An antibody Fv against an alphaproteobacterial DNA-binding protein

The binder covers a patch of this DNA-binding protein made of a short helix, the loop after it and some neighbouring strand and helix residues. Small and nonpolar side chains fill the middle, with charged ones around the rim. All structures and outcomes here are computed, and none has been tested in the laboratory.

Target sequence: MMKLRTAAQYCDLAPANFMREVAAGRLSLPVQLGGDDHWDREALDLDLSRLSGAVDDWRKDQPGLAAA

Starting Fv: VH: EVQLVESGGGLVQPGGSLRLSCAASGFTVSDYSMVWVRQAPGKGLEWVAFIDSEDGDQYYADTMKGRFTISRDNSKNTLYLQMNSLRAEDTAVYYCTRLSYTTFTYDVWGQGTLVTVSS VL: DIQMTQSPSSLSASVGDRVTITCSASSSIRVVYWYQQKPGKSPKPWIYRTSNLESGVPSRFSGSGSGTDFTLTISSLQPEDFATYYCQHNDYPISTFGQGTKVEIK

Numbering runs sequentially along each chain. Binder residues are marked VH or VL, and unmarked residues belong to the target. At the start, VH F104 lies against M19, V22, A23 and L29, while VL Y92 covers A16, M19 and R20. VL Y33 and VL R49 hydrogen bond to backbone where the helix ends, and VH E54 forms a salt bridge with R5. Each design is built from, and compared with, the incumbent, the best design so far.

The first design changes E to Y at VH position 54, Y to W at VL position 48 and D to E at VL position 91, and it ranks far worse. VH Y54 rests against P15 but cannot keep the salt bridge with R5, and VH T102 loses its hydrogen bond to Q32. VL W48 still meets L29, and VL E91 draws closer to R20. The missing charge pair is the likeliest cost.

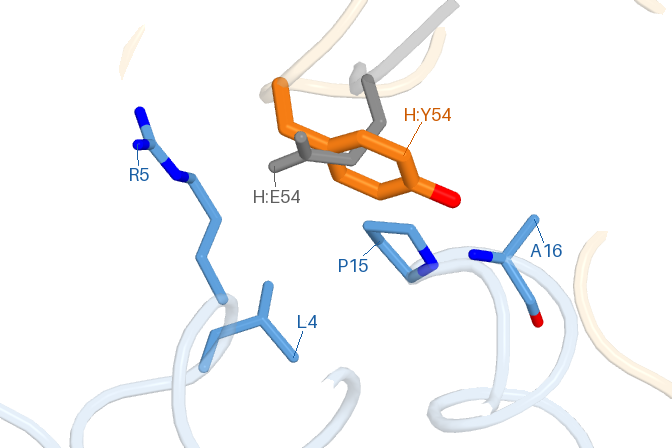
E to Y at VH position 54, with the old side chain gray, the new one orange and target L4, R5, P15 and A16 blue. These views use one predicted model apiece and draw its polar contacts as dashes; the discussion ignores those that don't recur across predictions.

Next come T to F at VH position 103, Y to D at VL position 33 and Y to W at VL position 92, for a large predicted loss. The complex cannot be placed reliably, so there are no new contacts to read. VL Y33 had hydrogen bonded to the backbone carbonyl of A23, which a short, negative aspartate would suit poorly, but either of the bulkier replacements could also contribute.

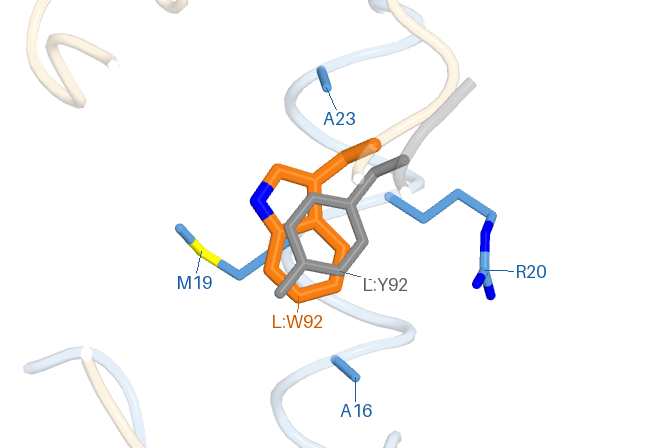
Y to W at VL position 92, with target A16, M19, R20 and A23.

With Y to K at VH position 32 and D to E at VH position 55, the design ranks better. Neither old residue held a steady contact. Now VH K32 forms a salt bridge with D37, and VH E55 forms one with R5. Matching the rim's charges plausibly explains the gain, though the credit cannot be divided. Both substitutions enter the incumbent.

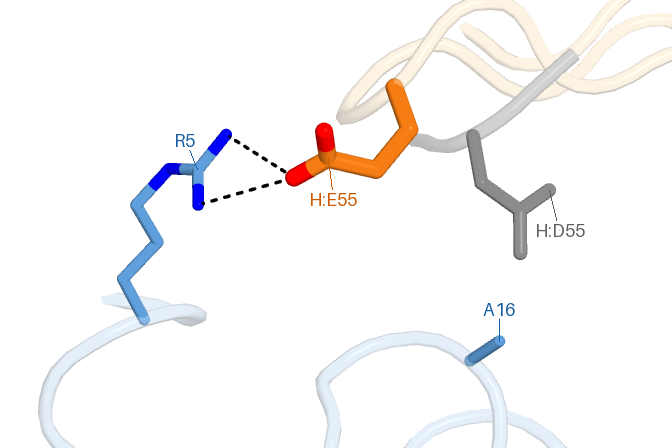
D to E at VH position 55, with target R5 and A16.

Changing F to D at VH position 104 and Y to G at VL position 48 makes predicted binding far weaker, and no dependable arrangement of the complex emerges. VH F104 had covered the nonpolar centre, and both rings had touched L29. Aspartate brings a charge where burial is costly, and glycine offers no side chain, so stripping this hydrophobic cover is a reasonable explanation.

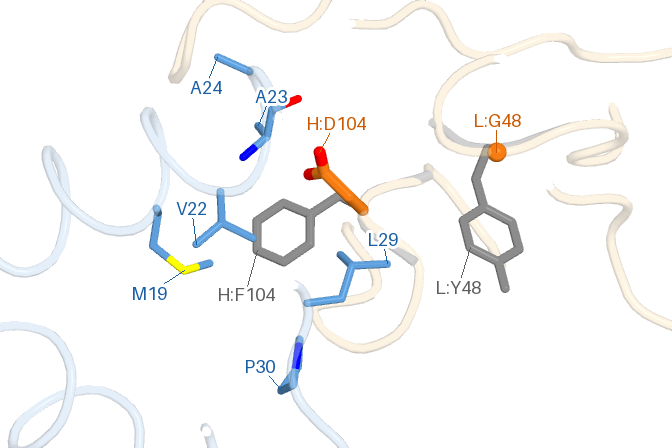
F to D at VH position 104 and Y to G at VL position 48, laid onto the earlier pose, with target M19, V22, A23 and L29.

A design with Y to F at VH position 101, T to P at VH position 103 and V to T at VL position 31 underperforms badly in silico. VH F101 keeps M19 and adds P30 and D37, while VH P103 only grazes L29, as threonine did. However, VH K32 and VH T102 lose their polar bonds to D37, and VL T31 loses G25. The added packing apparently fails to compensate, and proline may also constrain the loop.

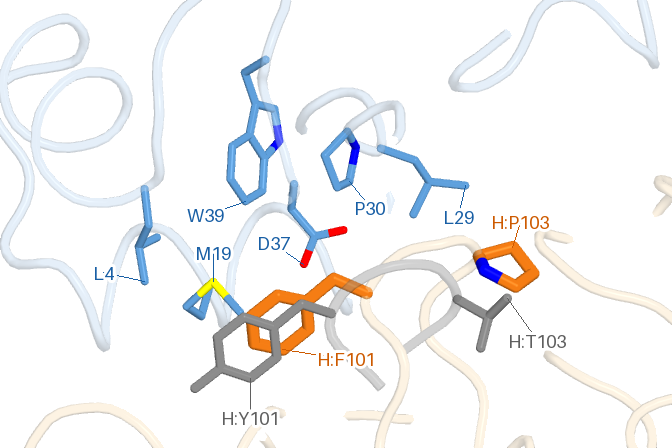
Y to F at VH position 101 and T to P at VH position 103, with target M19, L29, P30 and D37.

The combination of F to M at VH position 104, E to L at VL position 54 and I to L at VL position 94 gives a predicted gain. VH M104 keeps M19, V22 and A23 but releases L29, and VH T102 trades its hydrogen bonds to Q32 and D37 for contact with P30. Neither VL position touches the target steadily, before or after. Flexible methionine may fit the centre well, but the contacts do not clearly explain the improvement. All three substitutions are carried forward.

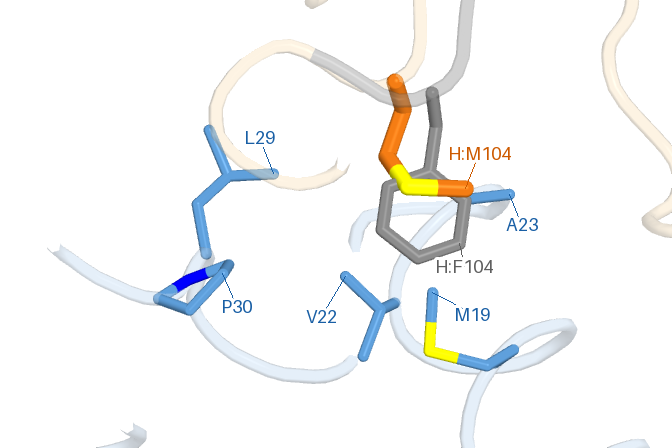
F to M at VH position 104, with target M19, V22, A23, L29 and P30.

Substituting E to D at VH position 55 and R to Y at VL position 30 leaves the ranking about level, so the incumbent stays. VH D55 retains the salt bridge with R5, and VL Y30 lies against R26 as arginine did. Aspartate can evidently reach R5 in this background, which cautions against crediting the earlier gain to glutamate's length.

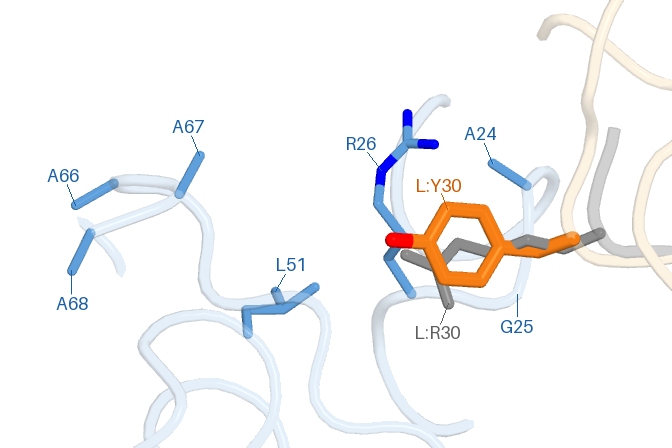
R to Y at VL position 30, with target A24, G25 and R26.

When VH takes E to Y at position 55 and T to Y at position 102, predicted binding is weaker. VH Y55 exchanges the R5 salt bridge for contact with P15, and VH Y102 shifts from P30 and V31 to V31 and Q32. The first change echoes the tyrosine at VH position 54, again suggesting that a ring is a poor replacement for an acid beside R5.

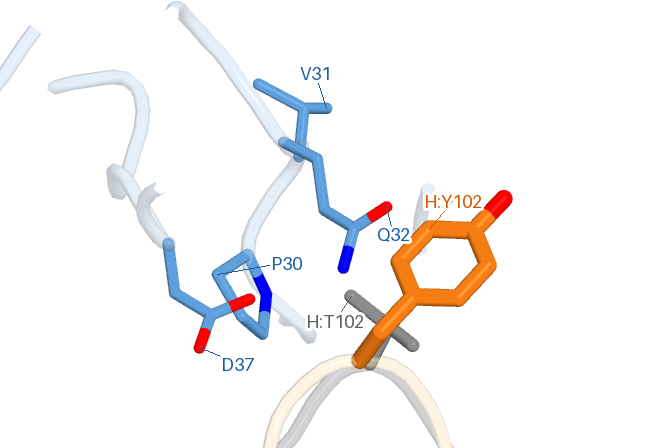
T to Y at VH position 102, with target P30, V31, Q32 and D37.

The next design has D to S at VH position 31, S to D at VH position 33 and R to L at VL position 30, and it outperforms the incumbent in silico. The two VH positions make no steady contact in either form, while VL L30 keeps the contact with R26. Elsewhere, VH E54 settles more closely against R5, and VH Y101 gains P30. Removing a positive charge beside R26 might help, but tyrosine did that without a net gain, so the cause remains uncertain. This becomes the incumbent.

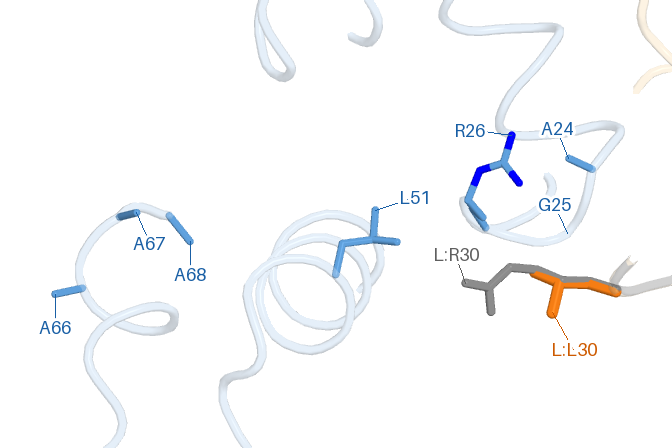
R to L at VL position 30, with target A24, G25 and R26.

Three VL substitutions, L to R at position 30, V to Y at position 31 and L to V at position 94, rank worse. VL R30 leaves R26 and hydrogen bonds to the backbone of G25. VL Y31 only skims the surface where valine sat against A24 and G25, and VL V94 stays out of contact. VH K32 regains its D37 salt bridge, but VL Y33 loses its bond to A23, VL Y48 loses L29 and VH M104 loses V22. The larger ring may be propping the surfaces apart.

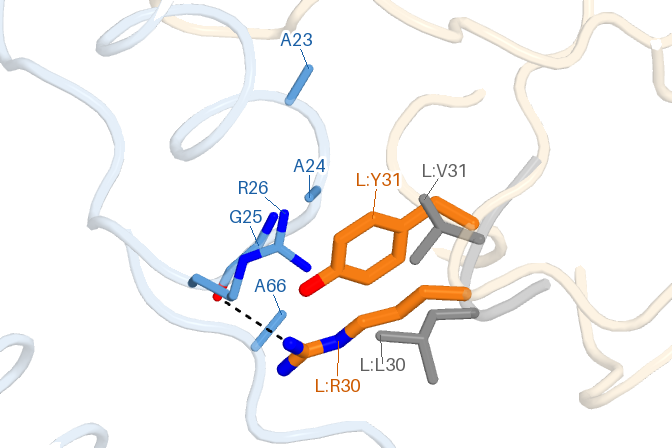
L to R at VL position 30 and V to Y at VL position 31, with the old binder laid onto the new pose, beside target A23, A24, G25 and R26.

In VH, Y to K at position 101, T to V at position 102 and M to L at position 104 produce a predicted loss. VH L104 keeps methionine's contacts and adds L29. VH K101, though, holds M19 and D37 while giving up L4 and P30, and VH V102 moves from P30 and V31 to Q32. VH E54 also loosens against R5 and P15. A slender lysine probably covers this region less well than a ring.

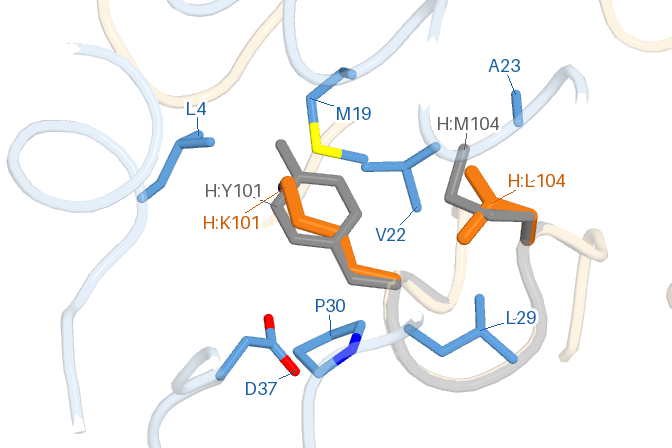
Y to K at VH position 101 and M to L at VH position 104, with target L4, M19, V22, A23, P30 and D37.

Making E to D at VH position 54, Y to W at VH position 101 and L to K at VL position 30 is about neutral in silico, and the incumbent is retained. VH D54 preserves the R5 salt bridge with less surrounding contact. VH W101 keeps L4, M19 and D37 and swaps P30 for W39, VL K30 moves from R26 to G25, and VH T102 loses V31. Keeping the acid and an aromatic ring may be what makes these shifts tolerable.

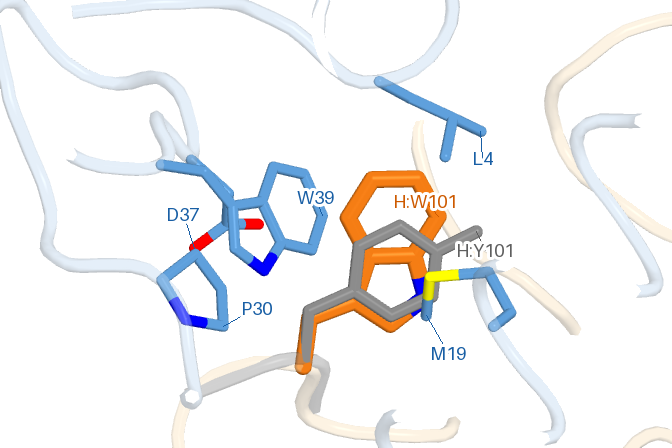
Y to W at VH position 101, with target L4, M19, P30, D37 and W39.

With Y to E at VL position 92 and P to D at VL position 93, predicted binding is much weaker. VL D93 gains a salt bridge with R20, which proline had only brushed. But VL E92 retains just M19, losing contact with A16 and R20 and the backbone hydrogen bond to R20. The VH loop also slips from P30 and V31. A new charge pair seems unable to repay the loss of the ring's broad coverage.

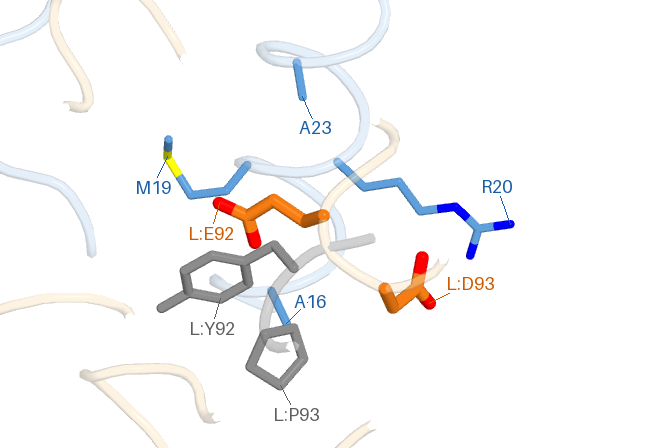
Y to E at VL position 92 and P to D at VL position 93, with target A16, M19, R20 and A23.

Another design carries K to N at VH position 32, M to Q at VH position 104 and L to R at VL position 30, and it ranks far below the incumbent. The binder adopts a different pose. VH N32 loses what had become a faint touch on D37, VH Q104 keeps only A23, and VL R30 leaves R26 to meet L29 and bond to the backbone of V22 and L27. A polar amide may anchor the nonpolar centre poorly, although the shifted pose makes blame hard to assign.

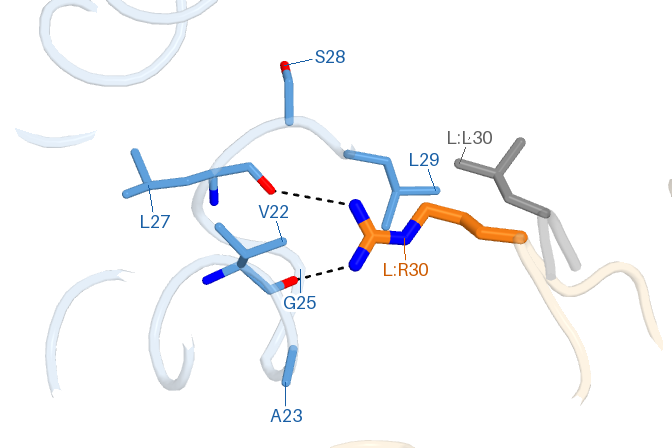
L to R at VL position 30, with the old binder laid onto the new pose, beside target V22, L27 and L29.

Combining M to Q at VH position 104, L to Q at VL position 30 and Y to F at VL position 33 brings a large predicted loss. VL Q30 still meets R26, but VH Q104 loses M19, and VL F33 lacks the hydroxyl that bonded to the A23 backbone. VL N90 and VL V31 lose A23 and A24 respectively, and VH E54 loses P15. The grip on the helix appears to weaken from both chains.

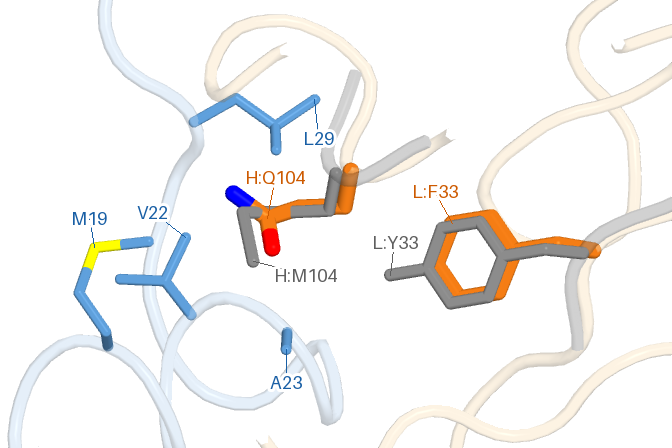
M to Q at VH position 104 and Y to F at VL position 33, with target M19, V22, A23 and L29.

The substitutions Y to N at VH position 101, Y to I at VL position 48 and Y to W at VL position 92 underperform in silico. VH N101 gains a hydrogen bond to D37 but loses L4 and P30, and VL I48 hardly reaches L29. Contacts with P15 and A24 also disappear. VL W92 preserves tyrosine's contacts, so the two smaller side chains are the more likely cause.

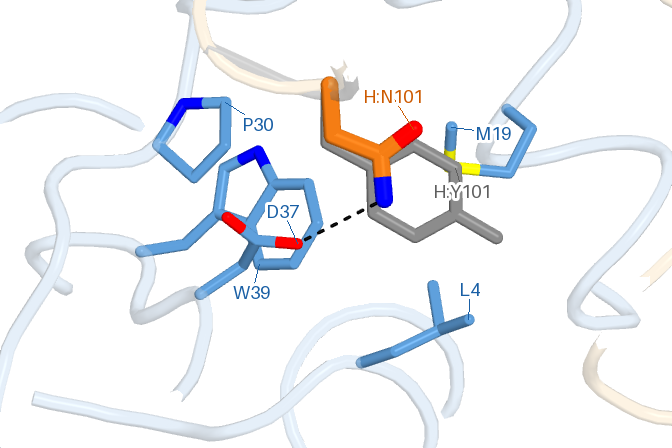
Y to N at VH position 101, with target L4, M19, P30, D37 and W39.

The overall best is therefore the incumbent established when VL position 30 became leucine. It ranks far better than the start and has a confidently predicted interface. It carries S31, K32, D33, E55 and M104 in VH, and L30, L54 and L94 in VL.

Best Fv: VH: EVQLVESGGGLVQPGGSLRLSCAASGFTVSSKDMVWVRQAPGKGLEWVAFIDSEEGDQYYADTMKGRFTISRDNSKNTLYLQMNSLRAEDTAVYYCTRLSYTTMTYDVWGQGTLVTVSS VL: DIQMTQSPSSLSASVGDRVTITCSASSSILVVYWYQQKPGKSPKPWIYRTSNLLSGVPSRFSGSGSGTDFTLTISSLQPEDFATYYCQHNDYPLSTFGQGTKVEIK

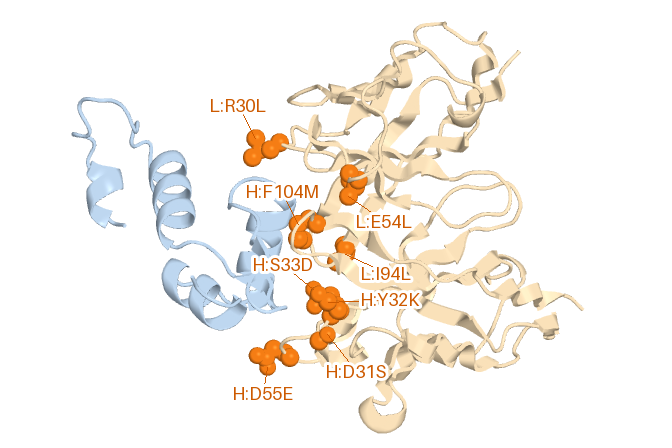
The whole final complex, with the target pale blue, the binder pale orange and side chains that differ from the start as orange spheres.

Because substitutions were always made in groups, the lessons are inferences. The predictions favor a hydrophobic residue such as methionine at VH position 104, over M19, V22 and A23, flanked by aromatic rings at VH position 101 and VL positions 92 and 48. They favor keeping tyrosine at VL position 33 for its bond to the A23 backbone, and a compact valine at VL position 31 against A24 and G25. VL R49, never varied, supplies further backbone bonds. At the rim, they favor acids at VH positions 54 and 55 facing R5, and the best design also pairs VL D91 with R20. VL position 30 appears more permissive. The changes to avoid are polar or charged side chains in the nonpolar centre, rings in place of the acids beside R5, and giving up broad aromatic coverage for an isolated polar bond.